User: The target is ribonuclease VapC from the TACK group.
Target sequence: MRVIDSSALVKYFSRESGWEEVERIMLEGVVTLDLAVKELANALRKKVSENEMSFEIAARIIRDVVEGKPFPVEPQEPYLAEAFEMALRNDMTVYDALFVAMAKRKGLELVTCDEKQAKAARREGVKAVLLG
Starting minibinder: SALLAEMRRLVERIQELKAERRRKQALFDAGDEEAETEIEKIQTQIAVLKAKLYMFMRQYKAMQGGPSPDVDALLARLKRIINQ

Here is the predicted structure of the unmutated complex.
Amino acid sequence: MRVIDSSALVKYFSRESGWEEVERIMLEGVVTLDLAVKELANALRKKVSENEMSFEIAARIIRDVVEGKPFPVEPQEPYLAEAFEMALRNDMTVYDALFVAMAKRKGLELVTCDEKQAKAARREGVKAVLLG
Amino acid sequence: SALLAEMRRLVERIQELKAERRRKQALFDAGDEEAETEIEKIQTQIAVLKAKLYMFMRQYKAMQGGPSPDVDALLARLKRIINQ
Repeated sequence: MRVIDSSALVKYFSRESGWEEVERIMLEGVVTLDLAVKELANALRKKVSENEMSFEIAARIIRDVVEGKPFPVEPQEPYLAEAFEMALRNDMTVYDALFVAMAKRKGLELVTCDEKQAKAARREGVKAVLLG
Repeated sequence: SALLAEMRRLVERIQELKAERRRKQALFDAGDEEAETEIEKIQTQIAVLKAKLYMFMRQYKAMQGGPSPDVDALLARLKRIINQ
């Protein structure tokens, strides 16, 4: 079981290079925050605006994720106070720190495509799986 | 169990979508360029259903309360089916 952030979810659903490794990780089990679904939607919006993905495909992904609930999703509120302090001491956004705080509280590894995120997790004693 | 029944329905649906994708691929290969969008839609549907199936597999295994070789064999079989 691992915490997965939005960068890894985007890689999976957009079929970016390396998405197969995310599929293997999902097979082993993932959990995430409601924020990750919002960030996925915003990333797909950007891809549509930049003509990298059709509206129809992006809308399908979002609908199917929201309705299908293909992985456990937790509300961010229980992690917010810890994430705020973590963001300050690591010079990172509260959004990014929320995933690190979740992983820390659960004693789980964090899966991310973001090297800065992985380094911040390590400073907090959280093992990170960095995807390319 | 109800969860096992849901898992079997997901596997069946994934297999149906894979068959439909093969048919659309044949149309695309024969010059039906509009089939490309349908192939992409089917791929996203499969991706979401696979993720949901993986979540259910973990839930089903957790319900066993300990090691269960029969459950492990069943889950391995279902994984093999959906990845073909």

Reply: All structures and binding outcomes here come from evaluating modelled interfaces, not from measurement.

User: Say whether Q45Y + R58K raises binding.

Reply: It doesn't; it lowers predicted binding. Binder Gln45 only grazes target Arg60 and Asp64, while binder Arg58 touches target Met1 and hydrogen-bonds to Glu28's backbone. The variant has no reliable pose, so the cause is unclear.

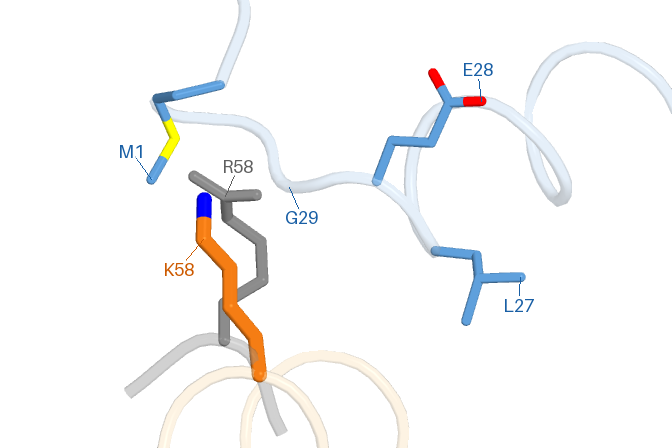
R58K near target Met1, Leu27, Glu28 and Gly29, with the old side chain gray, the new one orange and target residues blue. Here and below, any dashes link polar atoms that lie close in one sampled model; only those that persist from model to model count as bonds in the text.

User: Is Y54H + R58K likely to make the binder stickier?

Reply: No, it is predicted to be far less sticky. Binder Tyr54 rests against target Glu23, Met26 and Leu27. A smaller, more polar histidine may cover that patch poorly, but no dependable pose confirms this, and Arg58 changes too.

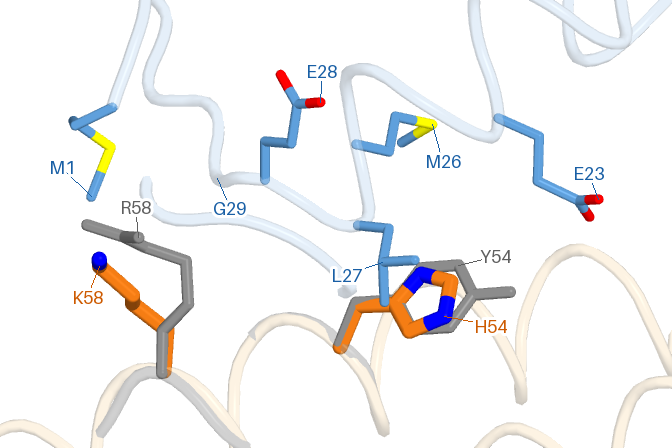
Y54H + R58K laid onto the earlier pose, near target Glu23, Met26, Leu27 and Glu28.

User: Report the expected binding outcome of K41F + A51Q.

Reply: Binding is expected to be impaired relative to the working design. Phenylalanine cannot keep binder Lys41's salt bridge to target Glu56, and glutamine adds polarity where binder Ala51 meets target Pro70. Either might hurt; the variant's placement is uncertain.

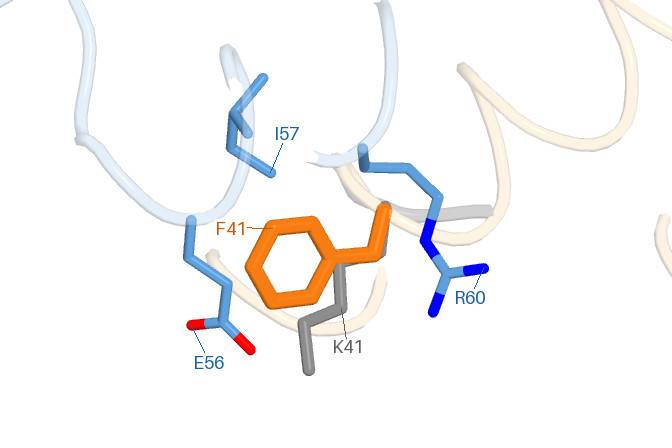
K41F laid onto the earlier pose, beside target Glu56, Ile57 and Arg60.

User: What happens to binding with Q43D + K52M?

Reply: Predicted binding gets weaker. Binder Gln43 hydrogen-bonds to target Arg15, and binder Lys52 to the backbone of target Gly68. Methionine's side chain cannot donate that bond, but without a trustworthy pose neither substitution can be singled out.

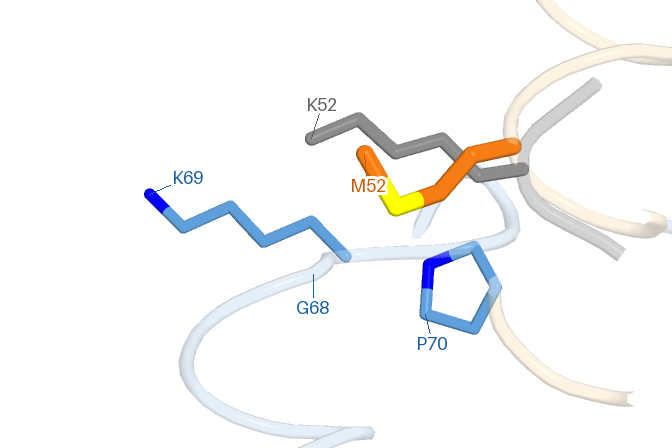
K52M beside target Gly68, Lys69 and Pro70.

User: Will the target be bound less tightly after V48Y?

Reply: Yes, less tightly, by prediction. Binder Val48 nestles among target Phe13, Asp64 and Pro70. Tyrosine may be too bulky there, though the variant cannot be placed reliably.

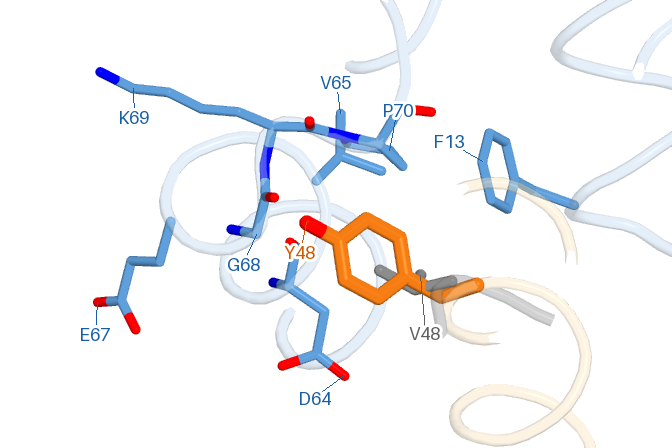
V48Y laid onto the earlier pose, among target Phe13, Asp64 and Pro70.

User: Statement: K41E + T44V would impair recognition of the target. True?

Reply: Not true; predicted recognition improves greatly, and this becomes the working design. Binder position 41 trades its salt bridge with target Glu56 for one with Arg60. Binder Val44 keeps threonine's contact with target Ile61 and adds Arg60, plausibly suiting that surface because a methyl replaces a hydroxyl. The gain comes despite lost hydrogen bonds to target Tyr12 and Arg15, and cannot be divided between the substitutions.

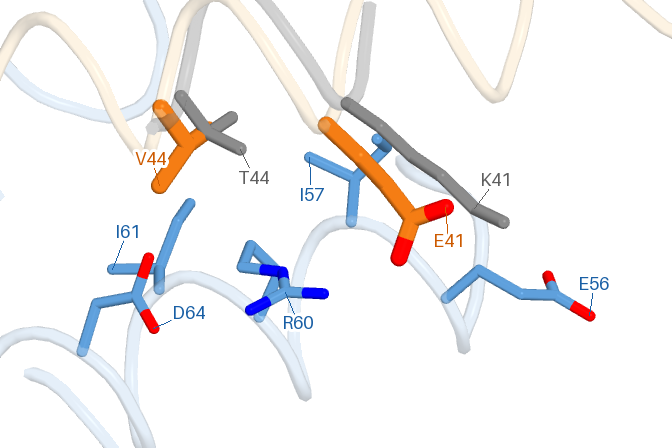
K41E + T44V with target Glu56, Ile57, Arg60 and Ile61.

User: Say whether Q45R + V48N raises binding.

Reply: It doesn't; computed binding falls sharply. Binder Arg45 touches target Arg60, as glutamine does, but brings like charges together. Binder Asn48 gains a hydrogen bond to target Asp64's backbone while losing valine's contact with Phe13. Repulsion and reduced hydrophobic contact could both contribute.

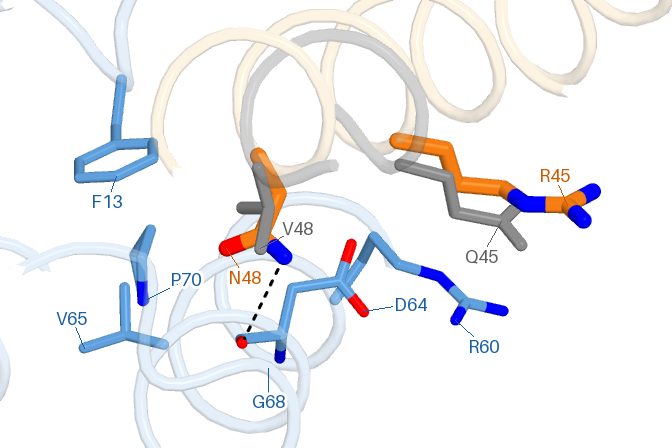
Q45R + V48N with target Phe13, Arg60, Asp64 and Pro70.

User: Is E40D likely to make the binder stickier?

Reply: No, it is modelled as much less sticky. Both glutamate and aspartate at binder position 40 touch target Ile57. The charge is unchanged, so shorter reach or aspartate's poorer helix propensity may matter, but the contacts don't explain so large a drop.

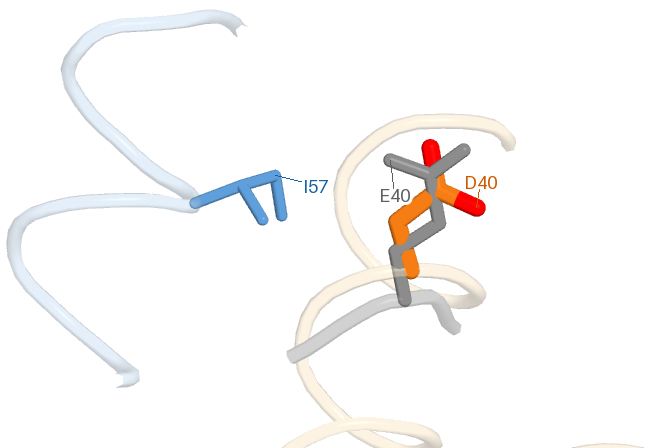
E40D beside target Ile57.

User: Report the expected binding outcome of V44A.

Reply: Binding is expected to be severely impaired relative to the working design. Binder Val44 lies against target Arg60 and Ile61, whereas alanine reaches only Ile61. This lone substitution suggests that valine's nonpolar bulk fills important space.

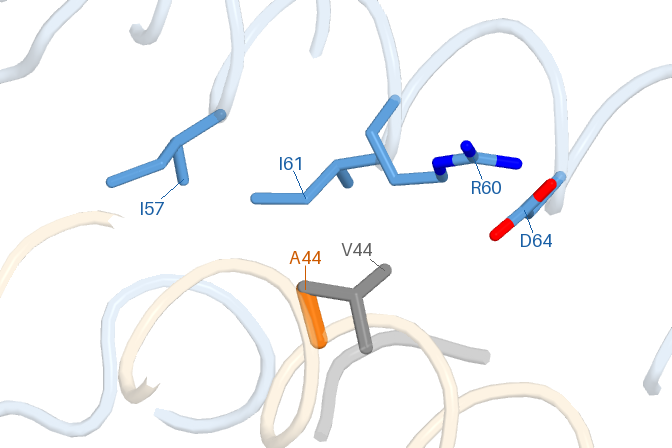
V44A near target Ile57, Arg60, Ile61 and Asp64.

User: What happens to binding if we go with A47D?

Reply: Predicted binding improves, and A47D joins the working design. Binder Asp47 keeps alanine's contact with target Tyr12 and adds a salt bridge to Arg15. That attraction apparently outweighs the nearby like charge of target Glu23.

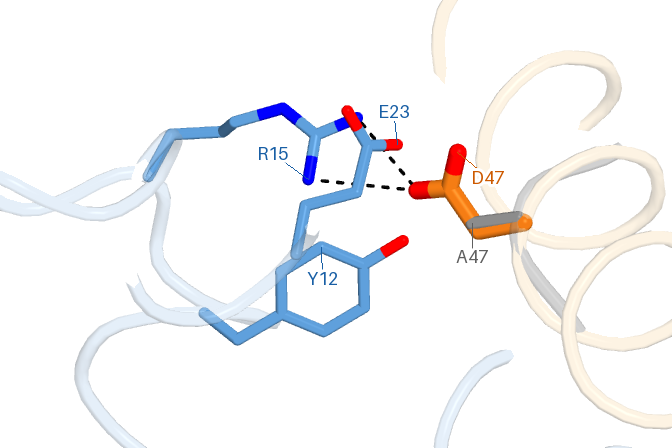
A47D with target Tyr12, Arg15 and Glu23.

User: Will the target be bound less tightly after E40T + D47A?

Reply: Yes, a looser hold is predicted. Binder Thr40 still touches target Ile57, but restoring Ala47 removes the bridge to target Arg15. Undoing the previous gain probably contributes, leaving threonine's own effect unclear.

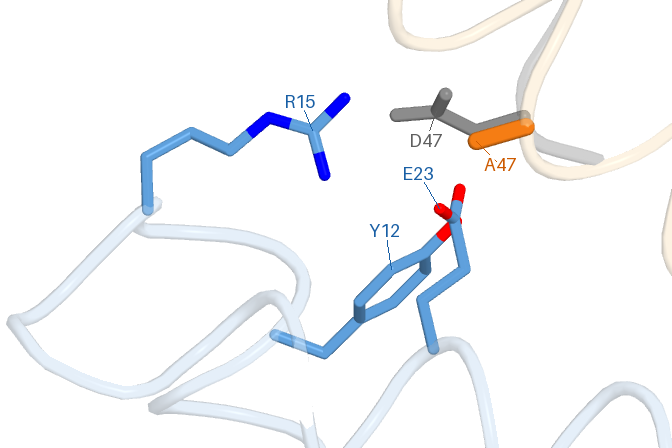
D47A with target Tyr12, Arg15 and Glu23.

User: Statement: K52V + Y54W would impair recognition of the target. True?

Reply: True, predicted recognition is greatly impaired, and the binder shifts. Binder Lys52 hydrogen-bonds to the backbones of target Gly68 and Lys69 and touches Pro70; valine merely brushes Ile61 and Asp64. Binder Trp54 meets target Glu23 instead of tyrosine's partner, Leu27. Either substitution might dislodge an anchor.

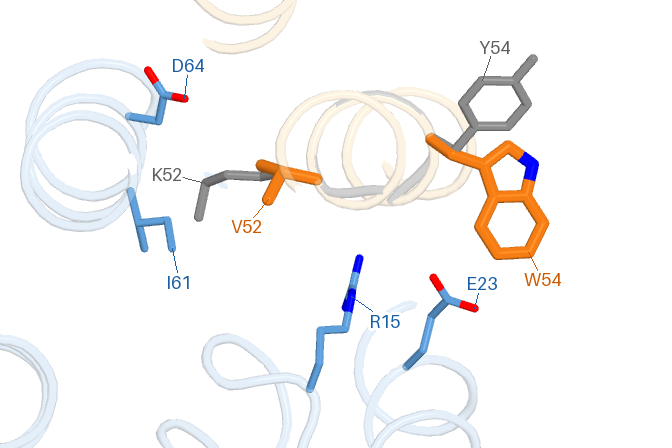
K52V + Y54W with the old binder laid onto the new pose, near target Arg15, Glu23, Ile61 and Asp64.

User: Say whether E40T + E41Y raises binding.

Reply: It doesn't; it lowers modelled binding. Both binder positions still touch target Ile57. Binder Tyr41 leans on target Arg60 and hydrogen-bonds to it, perhaps a poor exchange for glutamate's salt bridge. However, both variants carrying Thr40 fare worse, so it may contribute.

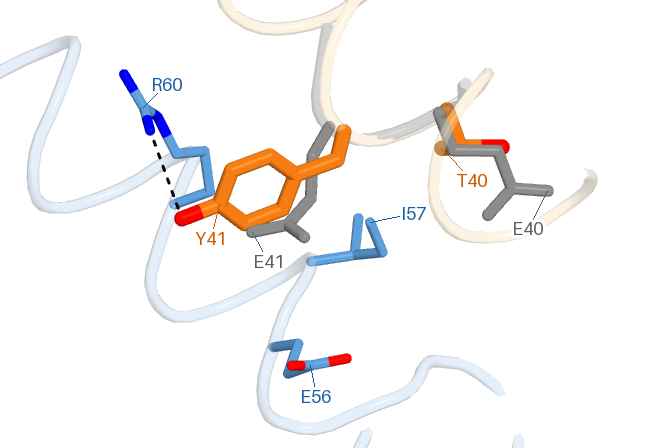
E40T + E41Y beside target Glu56, Ile57 and Arg60.

User: Is K50V + A51I likely to make the binder stickier?

Reply: Yes, it is predicted to be stickier, and both substitutions enter the working design. Binder Ala51 touches only target Pro70, whereas isoleucine also reaches Tyr12 and Met26. Binder Val50 retains little of lysine's contact with target Leu27. Better hydrophobic filling at 51 is plausible, though this pair doesn't isolate it.

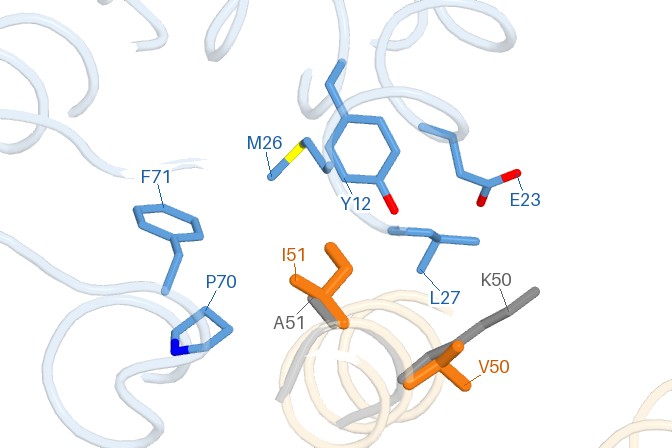
K50V + A51I with target Tyr12, Met26, Leu27 and Pro70.

User: Report the expected binding outcome of E40H.

Reply: Binding is expected to be comparable, so the working design keeps Glu40. Histidine, like glutamate, rests on target Ile57. Given the aspartate and threonine variants, reach may matter more here than negative charge.

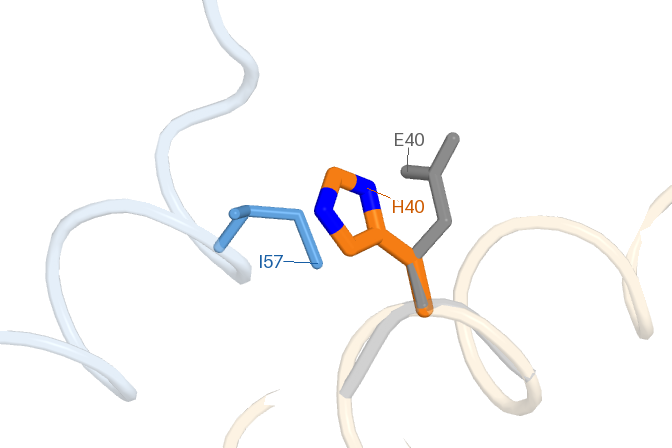
E40H beside target Ile57.

User: What happens to binding with V50K + I51F?

Reply: Nothing really; predicted binding is roughly unchanged, and the working design stays. Either residue at binder position 50 only skims target Leu27. Binder Phe51 keeps isoleucine's partners and adds target Glu23 and Leu27, but binder Val48 loses target Phe13, possibly offsetting that. Since Lys50 returns without a net cost, a large hydrophobe at 51 probably explains the earlier gain.

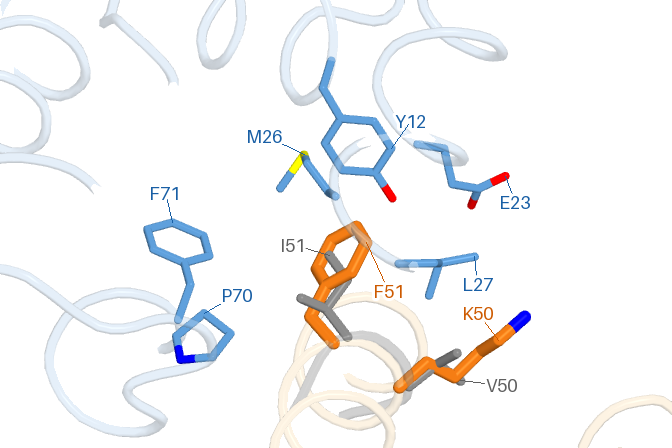
V50K + I51F with target Tyr12, Glu23, Met26, Leu27 and Pro70.

User: Which design is best overall?

Reply: The one carrying K41E + T44V + A47D + K50V + A51I, which has a confidently modelled interface and is predicted to bind far better than the start.
Its sequence: SALLAEMRRLVERIQELKAERRRKQALFDAGDEEAETEIEEIQVQIDVLVIKLYMFMRQYKAMQGGPSPDVDALLARLKRIINQ

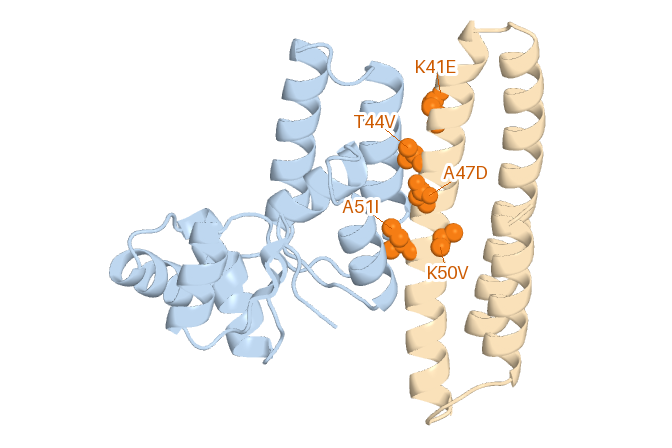
The final complex, with the target pale blue, the binder pale orange and side chains that differ from the start as orange spheres.

User: What does this target want from a binder?

Reply: The predictions favor a nonpolar core along the binder's second helix: valine at 44 against target Arg60 and Ile61, a compact hydrophobe at 48 by target Phe13, and isoleucine or phenylalanine at 51 across target Tyr12, Met26 and Pro70. Binder Tyr54 covers target Leu27, while binder Met55, never varied, lies along target Pro70 to Pro72.

Around that core, they favor acidic residues at binder 41 and 47, facing target Arg60 and Arg15 respectively. Binder Lys52 and Arg58 supply hydrogen bonds to the target's backbone, though the case for keeping them, as for Glu41 and Tyr54, rests on paired substitutions. Binder position 40 accepts glutamate or histidine, and 50 appears tolerant.

In the binder, the predictions disfavor aspartate at 40, alanine at 44 and tyrosine at 48. Less certainly, they argue against positive charge at 45, polar side chains at 48 or 51, and nonpolar replacements for Lys52.